Interviewer: The target is the pilus assembly protein PilZ from Sphingomonadaceae: MGREALNQRDNRRAMRLDVRLAAGLREPGSSQRFDVDVIDLSVVGFRCETSFTLVTGSAVFVTIPGLGPLECTVAWRRGYIYGCEFDRPLHNAVFDHIAAQHRKL

The starting binder is a nanobody, numbered sequentially: EVQLQASGGGLVQPGGSLRLSCAASGITVSTYGMSWYRQAPGKQREVVATINIGGSTTYQDSVEGRFTISRDMAKNTVYLQMNSLKPEDTAVYFCNAYLWGFDEYDYWGQGTQVTVSS

Structure prediction before any mutation:
Amino acid sequence: MGREALNQRDNRRAMRLDVRLAAGLREPGSSQRFDVDVIDLSVVGFRCETSFTLVTGSAVFVTIPGLGPLECTVAWRRGYIYGCEFDRPLHNAVFDHIAAQHRKL
Amino acid sequence: EVQLQASGGGLVQPGGSLRLSCAASGITVSTYGMSWYRQAPGKQREVVATINIGGSTTYQDSVEGRFTISRDMAKNTVYLQMNSLKPEDTAVYFCNAYLWGFDEYDYWGQGTQVTVSS
Repeated sequence: MGREALNQRDNRRAMRLDVRLAAGLREPGSSQRFDVDVIDLSVVGFRCETSFTLVTGSAVFVTIPGLGPLECTVAWRRGYIYGCEFDRPLHNAVFDHIAAQHRKL
Repeated sequence: EVQLQASGGGLVQPGGSLRLSCAASGITVSTYGMSWYRQAPGKQREVVATINIGGSTTYQDSVEGRFTISRDMAKNTVYLQMNSLKPEDTAVYFCNAYLWGFDEYDYWGQGTQVTVSS
């Protein structure tokens, strides 16, 4: 019941899209990729599942198939789920592209 | 427990400046996203400025170029520098701490009144 809608200017309330999206995370200066499953997404961030340990507060790049790497910060961890926030909100066209190709219903 | 104490509001003439402060306790401002919201009488609360956990800032279109959000880690405080104030900026301003995607709870401070009037 905690789904958000309505006010596009409130980034916490930006539309969240349930997805099932294979992606990679990479720390700056490293070639090592951590495979993650993105489970939801908005213009400001995403949640993902992985058994790899990421450091809360660290910068990472997320690579979504068909897009270049996007800078984000690991915000929190709960079990195997991480919340990550994009350093800059996605452009609406990028979000719409992802939504059109990866929506989970 | 977590407390966010907003201060620095007041009465100012159009074109003037104010700096709002949000002193945090119970959390560290560098480990949360921090936002300023405002609510004018009869209107919905709206986000004005955000500094995310990674330090990037975003602004409502109507305040971009006039307002600046910043963090002072040593004082565990978030600021909103408001320049070139207009009557439409009149509102109660609230600070907020959040973790995006953590749906259960975020933290809100008390409001501080900003009034821009001739």

Designer: Every structure and binding effect here is a computer prediction, not a measurement.

Interviewer: The first step is N52S+G54A, in the binder's CDR2. N52 lies against target E85 and hydrogen-bonds to the backbone of F86 and D87, while G54 grazes target T73. What happens?

Designer: The pair is predicted to be deleterious, with no reliable binding pose. Serine may be too short to reach those backbone groups, though the two effects cannot be separated here.

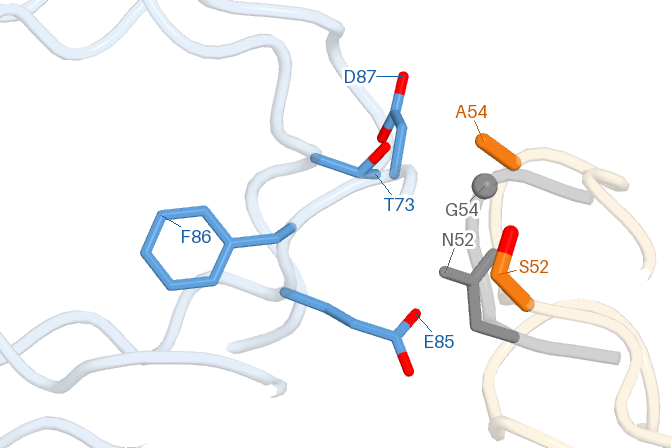
N52S+G54A near target T73, E85, F86 and D87, with old side chains gray, new ones orange and target residues blue. Only one of the repeated predictions is pictured each time, with dashes for its possible hydrogen bonds; the text goes by what most predictions agree on, which may be fewer bonds.

Interviewer: What about T58V? This CDR2 threonine only brushes target P89.

Designer: That is predicted to be deleterious, and the pose becomes uncertain. Valine keeps the shape but lacks the hydroxyl; so faint a contact does not explain the loss.

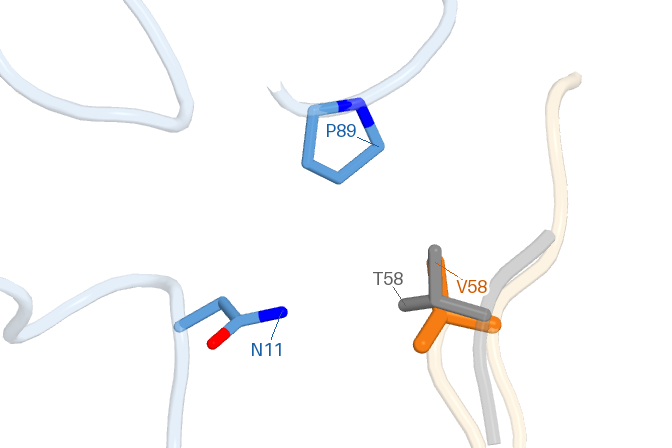
T58V beside target N11 and P89.

Interviewer: In CDR3, W100 rests on target R16, S42, V44, G45 and F46, and hydrogen-bonds to S42 and, through its backbone, W76. How does W100N fare?

Designer: The prediction is deleterious, without a dependable pose. Asparagine probably gives up the ring's broad contact without supplying a useful replacement.

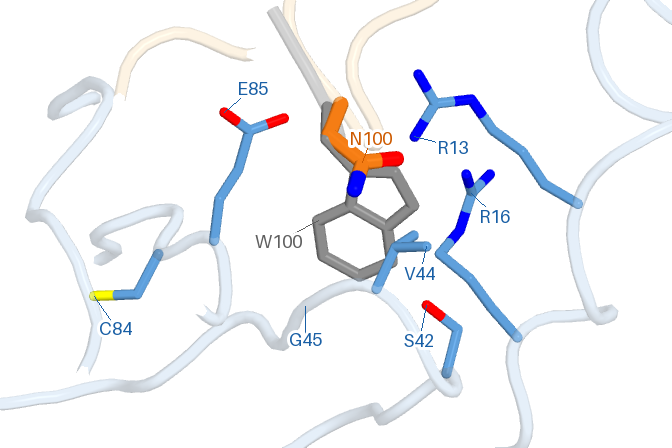
W100N among target R16, S42, V44, G45 and E85.

Interviewer: On either side, L99 leans on target W76, and G101 skims target R16, R47 and W76. And L99P+G101V?

Designer: Together they are predicted to be strongly deleterious, and no clear pose emerges. Proline removes a backbone NH and valine restricts a flexible position, so either could distort CDR3.

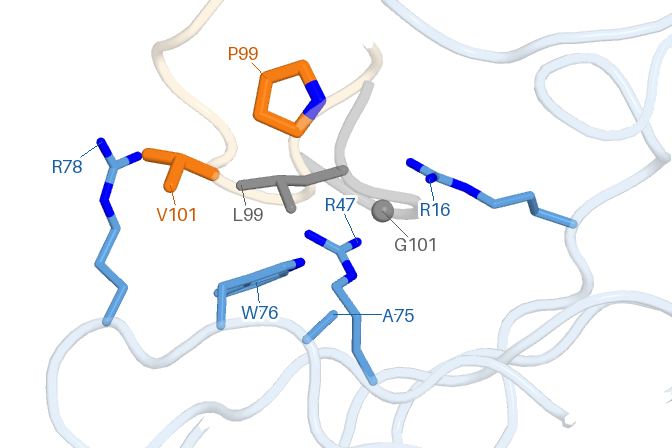
L99P+G101V laid onto the earlier design's pose, near target R16, R47, W76 and R78.

Interviewer: Next is W100Y+F102H, changing that same tryptophan and a CDR3 phenylalanine lying against target W76 and R78.

Designer: This is predicted to be neutral, so the starting design remains the current lead. Y100 covers much the same target patch, adds E85, and trades the S42 hydrogen bond for bonds to D40 and the G45 backbone. H102 keeps its neighbors and hydrogen-bonds to target R78, while binder Q44 bonds to target R9. The rings seem to be roughly equivalent replacements.

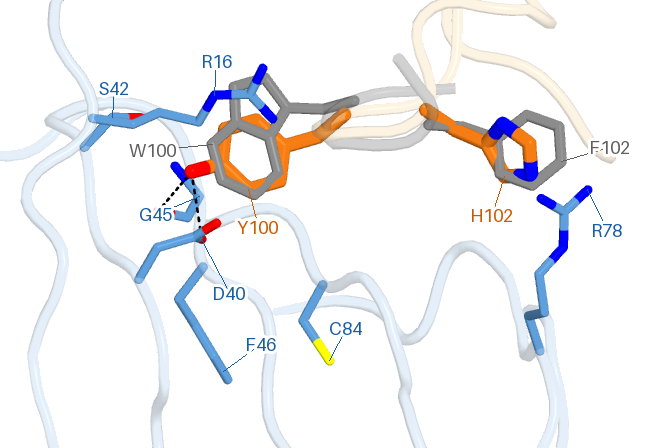
W100Y+F102H with target R16, D40, S42, G45 and R78.

Interviewer: How about S56G+L99F? S56, in CDR2, touches target D87 and hydrogen-bonds to its backbone; L99 sits on target W76.

Designer: The combination is predicted to be deleterious, leaving the placement unresolved. Glycine removes the side chain and phenylalanine may crowd the target tryptophan, but neither is tested alone.

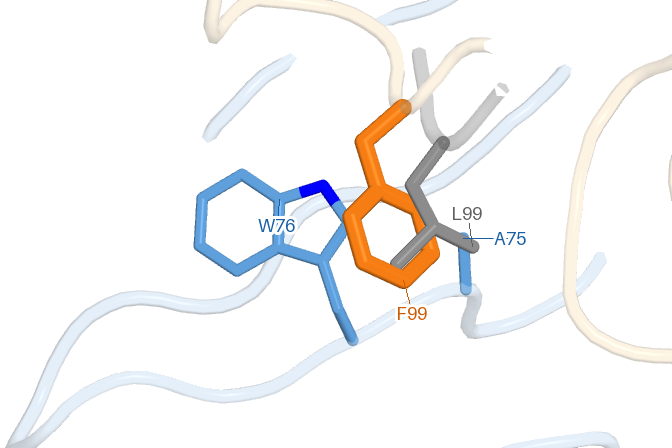
L99F next to target A75 and W76.

Interviewer: D103, in CDR3, forms a salt bridge with target R16. What does D103Q do?

Designer: It is predicted to be deleterious, with no trustworthy pose. Glutamine can hydrogen-bond but is uncharged, which probably suits this arginine-rich surface less well.

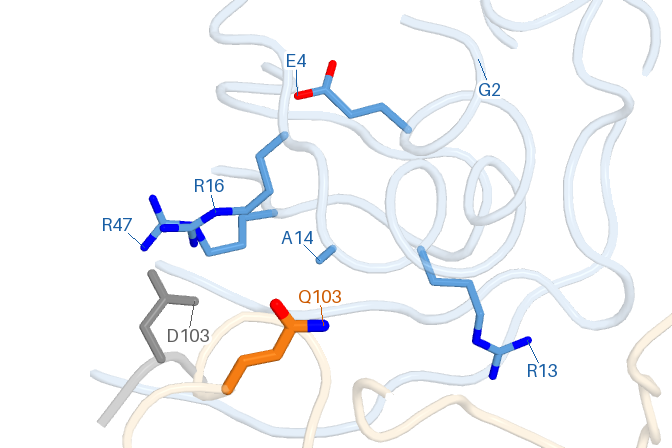
D103Q near target R13, R16 and R47.

Interviewer: And D106V, where another CDR3 aspartate pairs with target R12?

Designer: A deleterious effect is predicted, and the pose is again unclear. Valine presumably leaves the arginine without its countercharge.

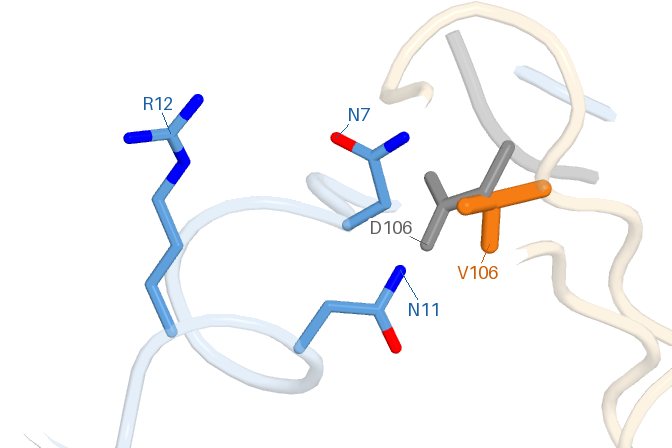
D106V beside target N7, N11 and R12.

Interviewer: Now I53L+F102D. In CDR2, I53 rests on the target strand carrying T73 and A75, and F102 contacts target W76 and R78.

Designer: This pair is predicted to be beneficial and becomes the current lead. L53 keeps both contacts and also reaches target E85, with packing and a hydrogen bond from its own backbone. D102 stays against target W76 and forms a salt bridge with R78. Elsewhere, binder D61 pairs with target R9 and binder L99 meets target A75, although binder D103 loses its bridge to target R16. Better fit and charge matching could both contribute.

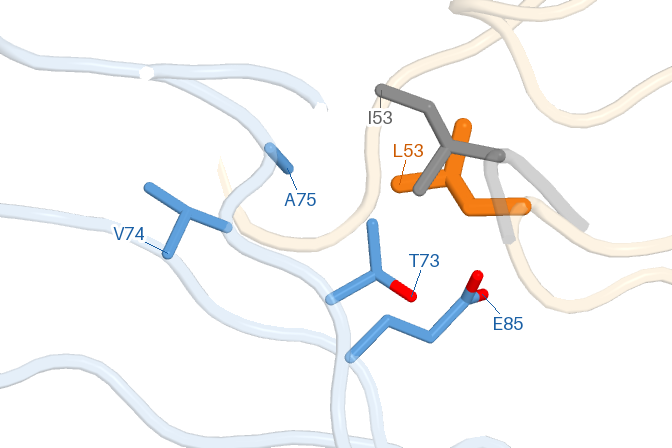
I53L with target T73, V74, A75 and E85.

Interviewer: From there, what of L53P+D106I? L53 has those contacts with target T73, A75 and E85, and D106 bridges to target R12.

Designer: They are predicted to be strongly deleterious, with no credible pose. Proline cannot donate a backbone hydrogen bond, and isoleucine, like valine earlier, cannot form the salt bridge. Either loss may matter.

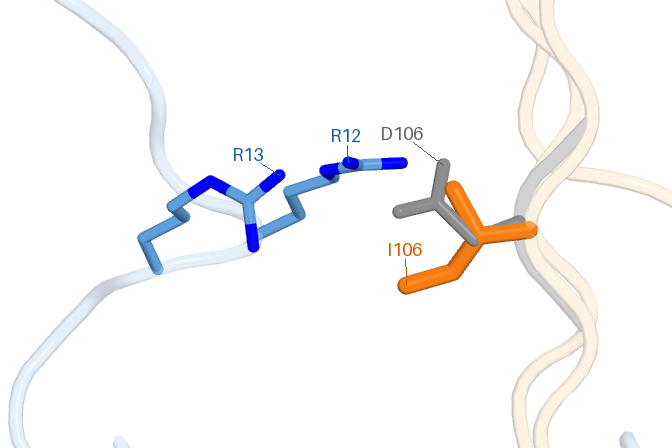
D106I laid onto the earlier design's pose, near target R12 and R13.

Interviewer: In the current lead, S56 only just reaches target D87 and R88. What does S56H bring?

Designer: The substitution is predicted to be beneficial and is carried forward. Histidine lies against target R88 and P89, so its larger, flat ring probably covers loop surface that serine leaves open.

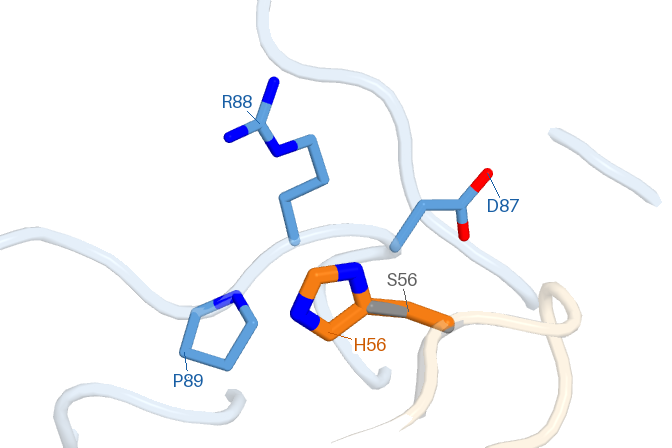
S56H alongside target D87, R88 and P89.

Interviewer: What about G54A alone? The glycine now has only glancing contact with target T73 and D87.

Designer: Here it is predicted to be beneficial, and it joins the current lead. The new methyl rests on target D87, plausibly filling a small gap. That casts suspicion on N52S in the first step, although the surrounding binder has changed since.

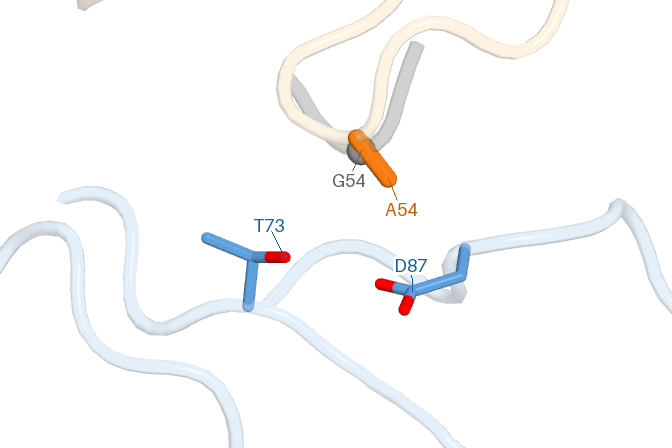
G54A near target T73 and D87.

Interviewer: Then Y32N+W100T. Y32, in CDR1, has no persistent target contact. W100 still covers target R16, S42, V44, G45 and F46, with its backbone bonded to W76.

Designer: The prediction is beneficial, and both are kept. N32 likewise stays clear of the target. T100 retains the V44 contact and the W76 backbone bond, and now touches and hydrogen-bonds to target E85. Binder D103 also regains its bridge to target R16. A large ring is evidently dispensable: threonine may place a polar group where asparagine could not, though an indirect contribution from Y32N remains possible.

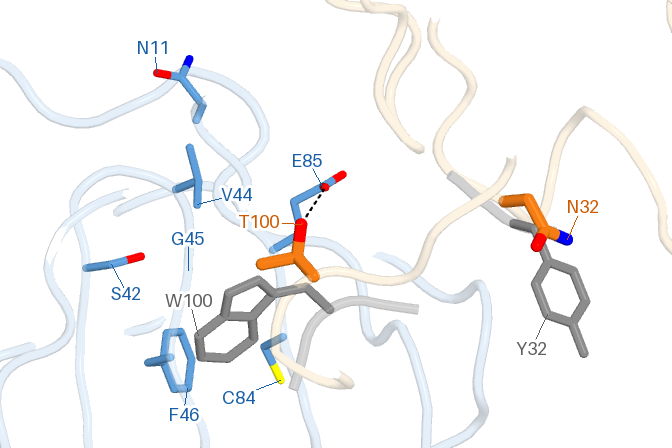
Y32N+W100T with target S42, V44, G45 and E85.

Interviewer: L53 still sits on target T73, A75 and E85. What happens with L53K?

Designer: It is predicted to be strongly deleterious, and no convincing pose remains. Despite the nearby glutamate, this patch seems to prefer a branched hydrophobic side chain, perhaps because lysine's charge would be partly buried.

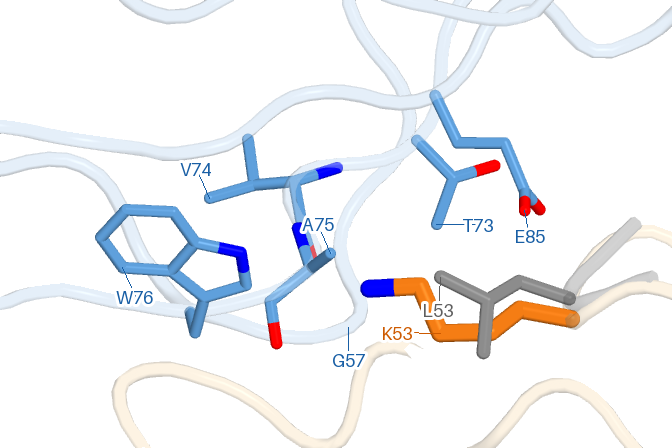
L53K laid onto the earlier design's pose, near target T73, A75 and E85.

Interviewer: Consider N52T+H56S. N52 touches target E85 and hydrogen-bonds to the D87 backbone, while H56 covers target R88 and P89.

Designer: A strongly deleterious effect is predicted. T52 keeps the E85 contact but loses the hydrogen bond. S56 bonds to the target D87 backbone instead of covering the loop, and the backbone of binder G101 bonds to target R16. Those gains apparently fail to compensate. The reversal at 56 undoes an earlier benefit, so threonine cannot take all the blame.

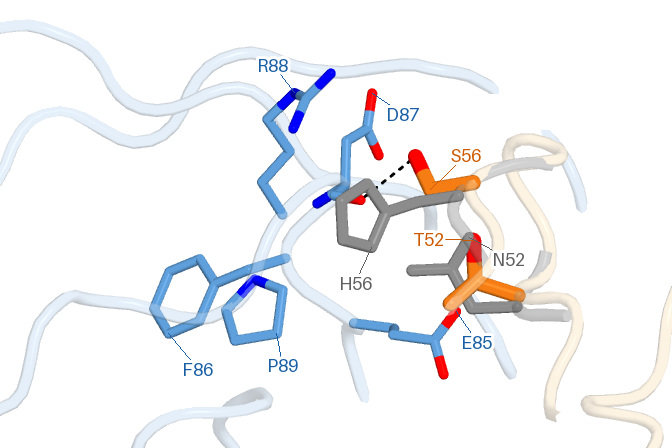
N52T+H56S with target E85, D87, R88 and P89.

Interviewer: And A54L+Y98F? A54 rests on target D87, and Y98, in CDR3, on target R12.

Designer: These are predicted to be strongly deleterious, with the pose unresolved. Leucine may overfill a space that suits a methyl. Phenylalanine also lacks the hydroxyl that bonded to target E85 in the starting design, but that bond is not seen in the current lead, so its role is unclear.

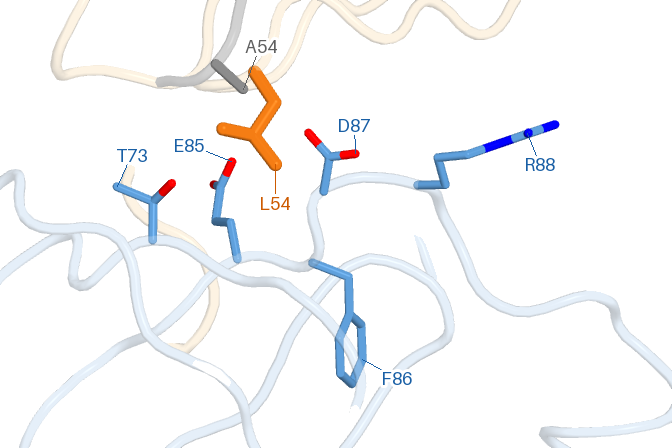
A54L near target T73, E85, D87 and R88.

Interviewer: Which design comes out best overall?

Designer: The one carrying Y32N+I53L+G54A+S56H+W100T+F102D. It is predicted to bind far better than the start, with a confidently modelled interface.

Its sequence is: EVQLQASGGGLVQPGGSLRLSCAASGITVSTNGMSWYRQAPGKQREVVATINLAGHTTYQDSVEGRFTISRDMAKNTVYLQMNSLKPEDTAVYFCNAYLTGDDEYDYWGQGTQVTVSS

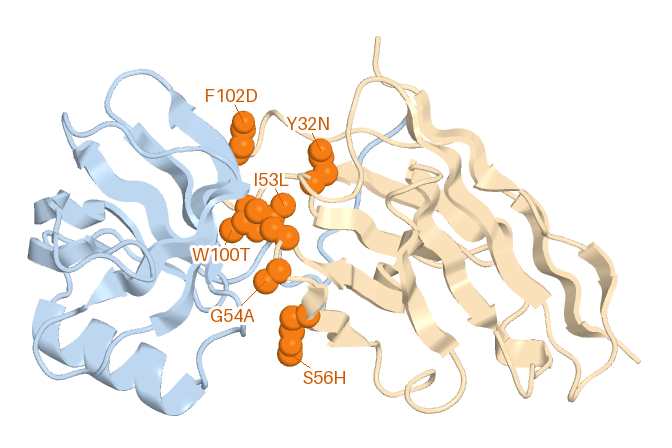
The final complex, with the target pale blue, the binder pale orange and side chains that differ from the start as orange spheres.

Interviewer: What does this target want from a binder?

Designer: The predictions favor acidic side chains facing its arginines: binder D61, D102, D103 and D106 pair with target R9, R78, R16 and R12, respectively. Binder Y37, V47, N96 and Y98 add contacts along the target's R9 to R12 loop.

In CDR2, they favor asparagine at 52 for its bond to the target D87 backbone, leucine at 53 on the strands, a small alanine at 54, and histidine at 56 over target R88 and P89. In CDR3, the best design keeps leucine at 99 against target W76 and a flexible glycine at 101. Position 100 accommodates an aromatic ring or threonine, which reaches target E85.

They disfavor removing the charge at binder 103 or 106, lysine at 53, asparagine at 100 and valine at 58. Prolines at 53 or 99, bulk at 54 or 101, and replacements for N52 also look risky, though that evidence comes only from paired substitutions.